# Mutating a nanobody against a Burkholderiales DUF2513 protein

A lone tryptophan stands out among the charged and aliphatic side chains of a largely helical site on the target, a DUF2513 domain-containing protein from Burkholderiales. All structures and binding effects described here are computed predictions, not measurements.

Target sequence: MKRDWDTIRSVLEEIEGLGEQQFQGAQYSYGQDTPPDETERVRHLLLLRDAGFIQGVRFDSLGGPGIASPELTWEGHELLDIIRSKTVWTKVKSMAKDKGLELSLDAVKALGKVALDQVIGGIA

Starting nanobody (VHH): QVQLVESGGGLVQAGGTLKLSCAASGSTSNIYEMAWYRQAPGKQRELVASIRKYGLIKYADSVKGRFTISKDNAENTLYLRMNSLKPEDTAVYYCKAIQFLGEEFEGYWGQGTQVTVSS

Numbering runs sequentially along each chain and follows no antibody scheme. Each variant is made from, and compared with, the current lead, the best design up to that point.

## 1. Y54L/I98T

Y54L/I98T leaves predicted affinity about level and is not kept. In CDR2, leucine still rests against target W74 but loses the tyrosine's packing and hydrogen bond with H77. In CDR3, threonine retains target I120 but not I123. New contacts, including a hydrogen bond from binder K96 to the target backbone, may compensate.

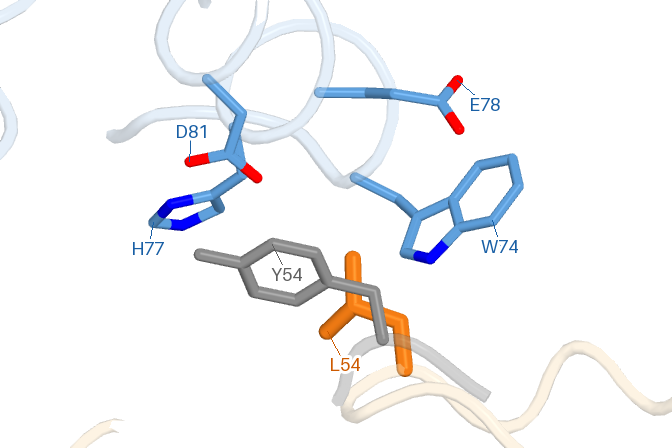
Y54L, with the old side chain in gray, the new one in orange, and target W74, H77, E78 and D81 in blue. Only one of the repeated predictions is pictured each time, with dashes for its possible hydrogen bonds; the text counts only contacts that most of the models share.

## 2. N30K/Y54R

With N30K/Y54R, predicted affinity rises, and the variant becomes the current lead. Arginine preserves the tyrosine's contacts with target W74 and H77 and adds a salt bridge to D81. Position 30, in CDR1, makes no stable contact before or after. The new charge pair is therefore the likelier cause, although neither mutation is tested alone.

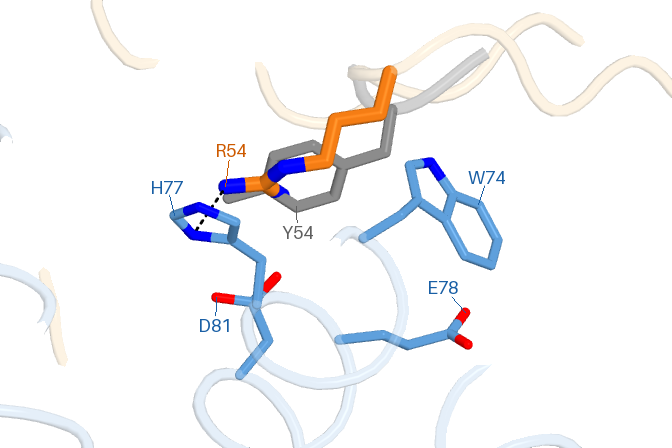
Y54R beside target W74, H77, E78 and D81.

## 3. R54Y/F100L

R54Y/F100L underperforms in silico and is dropped. It removes both the arginine paired with target D81 and the CDR3 ring lying against target S85. The complex cannot be modelled reliably, and either loss could contribute.

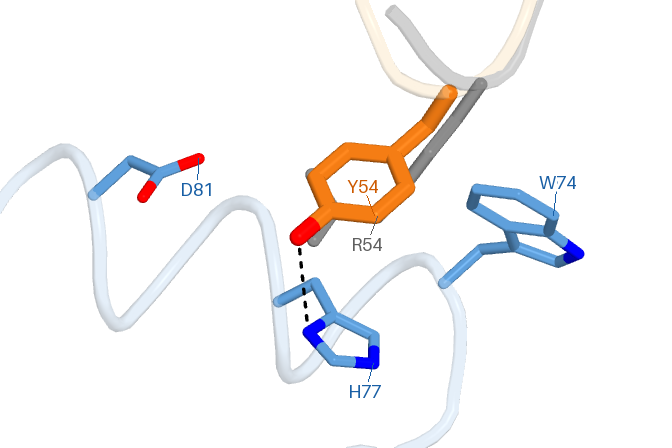
R54Y with target W74, H77 and D81.

## 4. F100L

F100L alone is predicted to bind worse and is not retained. Phenylalanine lies against S85 in a target loop, whereas leucine only grazes the neighboring R84. The smaller, branched side chain probably covers this surface less well than a flat ring.

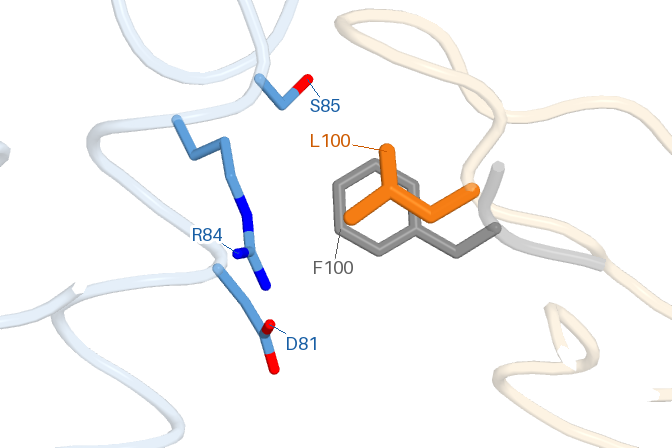
F100L near target D81, R84 and S85.

## 5. Y32L

Predicted binding is stronger with Y32L, which is carried forward. This CDR1 position gives up its hydrogen bond and packing with target D81, keeps I120 and picks up L116. Leucine plausibly suits these aliphatic helix residues better than a ring with a polar tip. Binder E104 also gains hydrogen bonds to target S85 and the T87 backbone, so part of the benefit may be indirect.

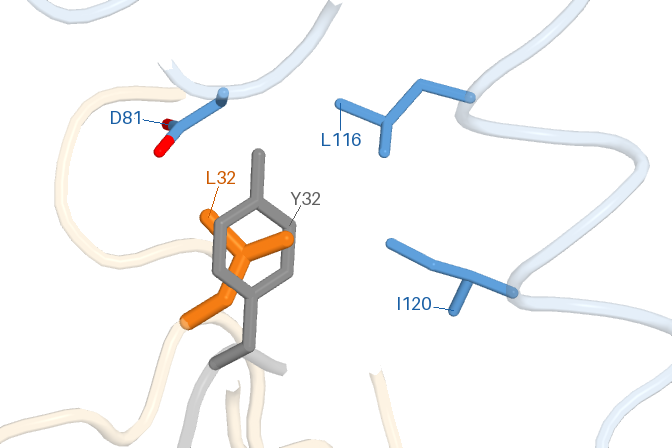
Y32L among target D81, L116 and I120.

## 6. R52K

Predicted affinity falls sharply with R52K, and the current lead stands. The CDR2 arginine forms a salt bridge with target D117, while the lysine variant yields no dependable complex. Since the charge is conserved, the pairing may need arginine's longer reach or its broad, hydrogen-bonding guanidinium group.

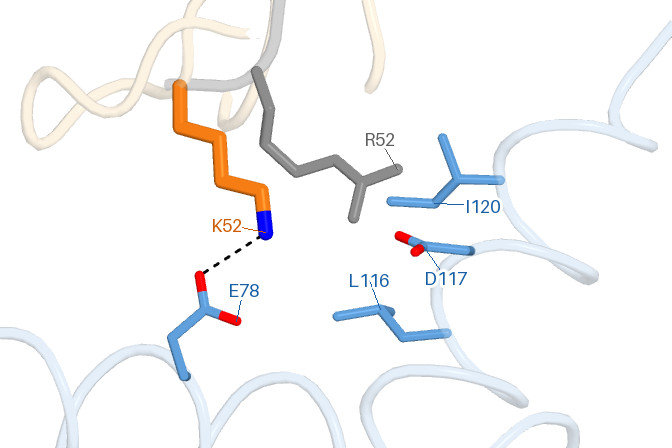
R52K with target E78, L116, D117 and I120.

## 7. F100L

F100L, now in a design carrying L32, is predicted to bind far worse and is discarded. Here the phenylalanine covers target R84 and S85, and without it the nanobody's placement is uncertain. Losses in both backgrounds suggest that leucine cannot stand in for this ring.

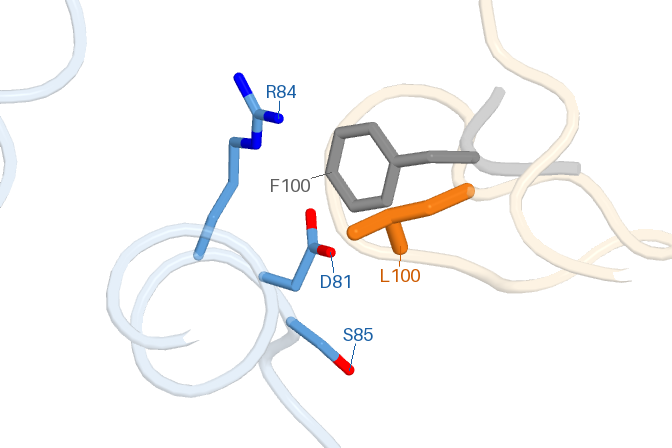
F100L alongside target D81, R84 and S85.

## 8. G55L

G55L makes little difference to predicted binding and is not adopted. The CDR2 glycine only brushes target W74, and leucine finds no lasting partner. Meanwhile, the salt bridge to target D81 passes from binder R54 to K53, possibly an even exchange.

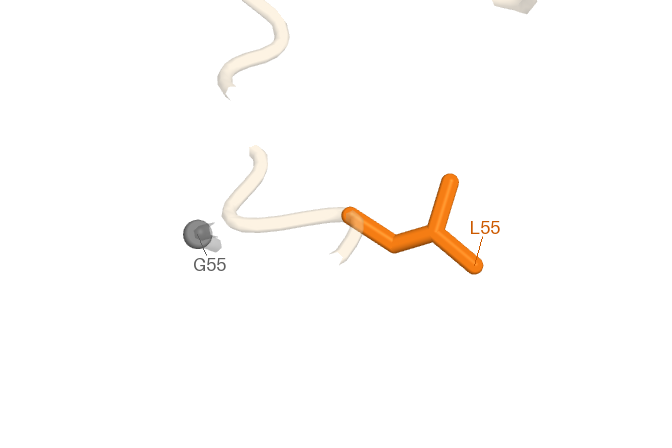
G55L, with the old binder laid onto the new pose and no target residue close enough to draw.

## 9. F105L

Predicted binding is weaker with F105L, so phenylalanine stays. Its ring, in CDR3, sits against target S85, V88 and L116, while leucine merely skims these and nearby aliphatic residues. Binder E104 also loses its hydrogen bonds to target S85 and the T87 backbone. The ring's bulk may both fill the surface and steady its neighbor.

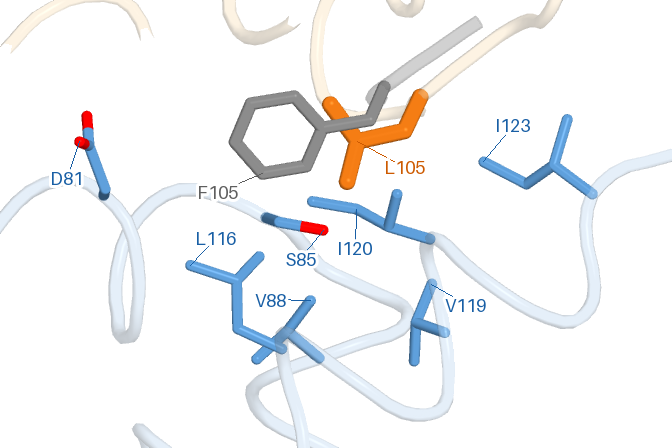
F105L amid target residues including S85, V88, L116 and I120.

## 10. L32E

L32E underperforms by a wide margin in silico and is set aside. Leucine contacts target L116 and I120, but no trustworthy model emerges with glutamate. A carboxylate would likely be costly to bury against these nonpolar residues, and nearby target D81 could repel it.

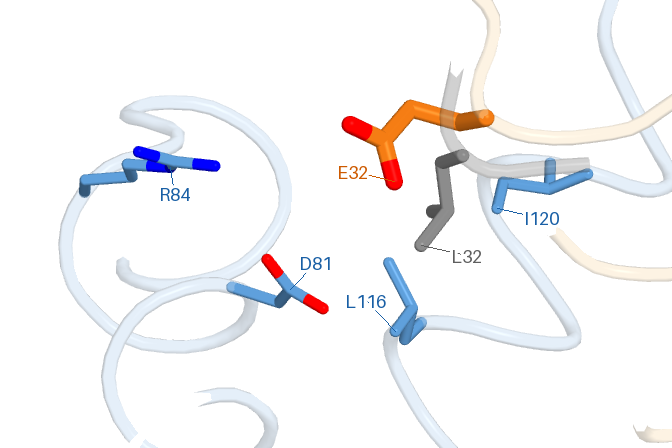
L32E with target D81, R84, L116 and I120.

## 11. R52K/F105P

With R52K/F105P, predicted affinity falls steeply, and neither mutation is kept. The variant lacks the arginine that pairs with target D117 and the ring that meets S85, V88 and L116, and its binding mode is unresolved. R52K alone already causes a large predicted loss, so any added cost of proline is unknown.

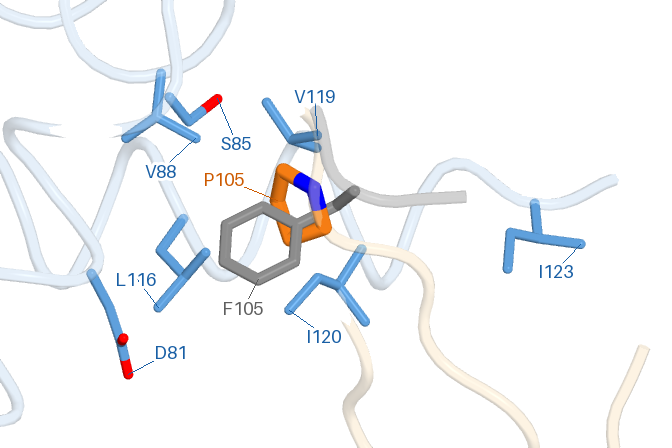
F105P with surrounding target residues, including S85, V88 and L116.

## 12. I98A

I98A is predicted to bind worse, leaving the current lead in place. Isoleucine nestles against target I120 and I123, which alanine's methyl group hardly reaches. Fresh contacts from binder L32, E33 and K96 apparently do not make up for the lost hydrophobic packing.

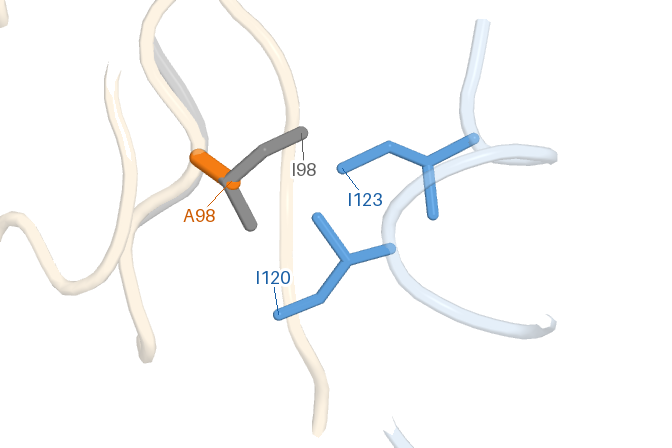
I98A opposite target I120 and I123.

## 13. K53R

K53R outperforms the current lead in silico and replaces it. The CDR2 lysine has no consistent partner, whereas arginine takes over the salt bridge to target D81 from binder R54. Arginine's reach may make this a better arrangement, despite bringing a positive charge near target R84. Binder K30 also settles against that target arginine, which could help.

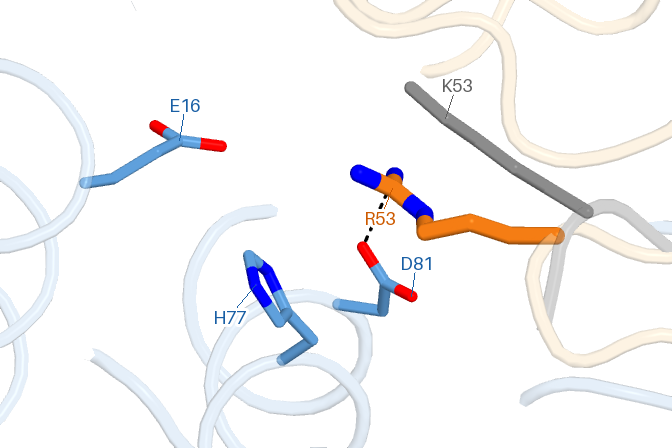
K53R near target E16, H77 and D81.

## 14. R54K/E103D/E104L

Predicted binding is much weaker for R54K/E103D/E104L, which is not carried forward. In the current lead, R54 lies on target W74 and pairs with E78. In CDR3, E103 makes only glancing contact, while E104 hydrogen-bonds to the target from S85 to T87. Leucine's side chain cannot form such bonds, a plausible cost, but the variant has no reliable structure and the effects cannot be separated.

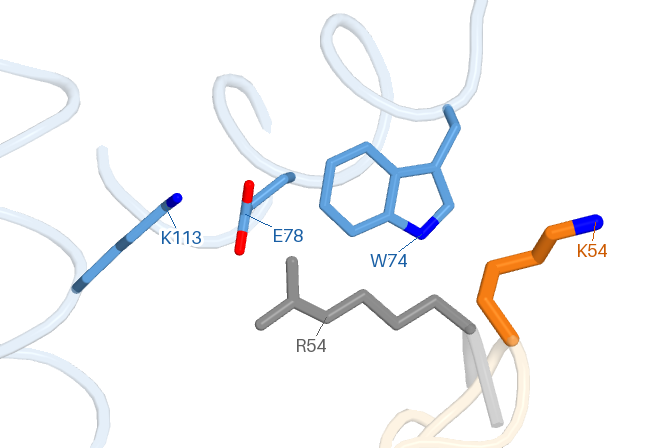
R54K, with the variant laid onto the earlier design's pose, beside target W74, E78 and K113.

## 15. E33Y/K96L/E104D

Predicted affinity rises with E33Y/K96L/E104D, making it the current lead. In CDR1, tyrosine packs against target I120, which glutamate scarcely reaches. In CDR3, L96 trades a hydrogen bond to the backbone of target I123 for packing with A124. The shorter binder D104 keeps hydrogen bonds to target S85 and T87 and also packs against T87.

Broader nonpolar coverage of the target's C-terminal end may explain the gain, even though binder F100 and F105 lose some contacts. No single mutation can be credited.

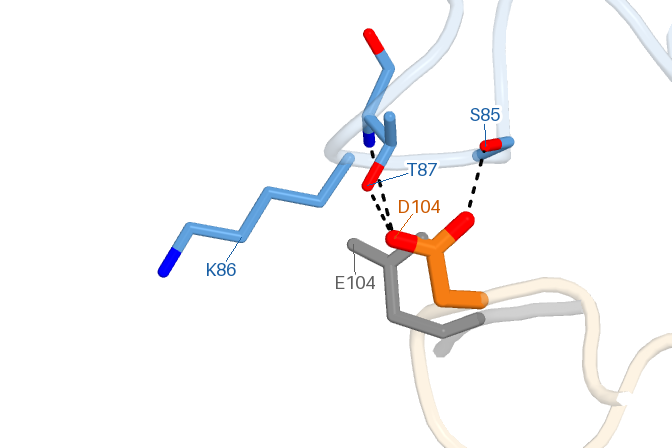
E104D next to target S85, K86 and T87.

## 16. F105K

F105K is predicted to bind far worse and is rejected. Phenylalanine here contacts target D81, S85 and V88, while the lysine variant cannot be placed with confidence. A flexible, charged side chain is probably a poor substitute on this partly hydrophobic surface, even with an acid nearby.

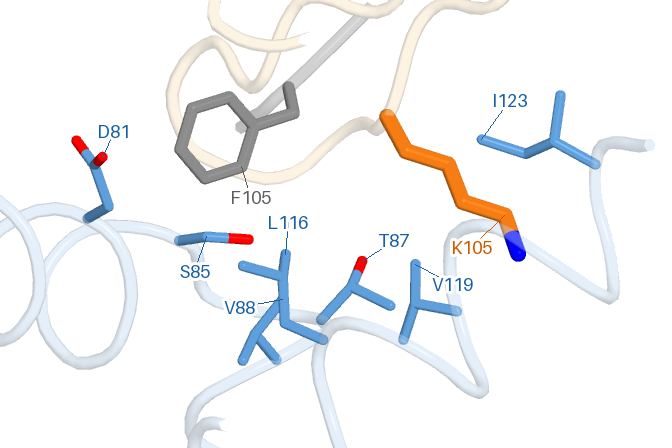
F105K among target residues including D81, S85, T87 and V88.

## The final design

The best design overall is variant 15, which carries N30K/Y32L/E33Y/K53R/Y54R/K96L/E104D. It is predicted to bind far better than the starting nanobody, and its interface is modelled with confidence.

Final sequence: QVQLVESGGGLVQAGGTLKLSCAASGSTSKILYMAWYRQAPGKQRELVASIRRRGLIKYADSVKGRFTISKDNAENTLYLRMNSLKPEDTAVYYCLAIQFLGEDFEGYWGQGTQVTVSS

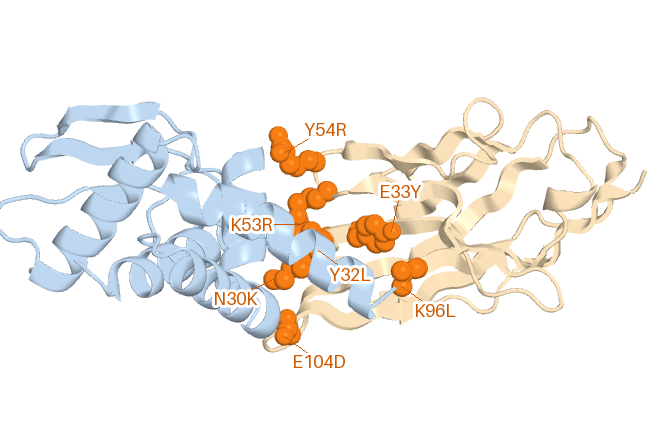
The final complex, with the target in pale blue, the binder in pale orange and side chains that differ from the start as orange spheres.

## What this target wants from a binder

The predictions favor arginines in CDR2 facing the target's acids. In the final model, binder R52, R53 and R54 pair with target D117, D81 and E78, respectively, and the latter two arginines also lie against target W74. Arginine is preferred to lysine at 52 and 53, where each swap is tested alone. Binder K30 adds a salt bridge to target E20, though its separate value is unknown.

The target's L116, I120, I123 and A124 favor hydrophobic cover, supplied by binder L32 and I98, along with Y33, L96 and framework Y37 and W109. Around target R84 to V88, the models favor phenylalanine at binder positions 100 and 105 and retain a hydrogen-bonding acid at 104.

The changes to avoid, according to the predictions, are lysine at binder position 52 or 105, glutamate at 32, alanine at 98, and leucine in place of either CDR3 phenylalanine.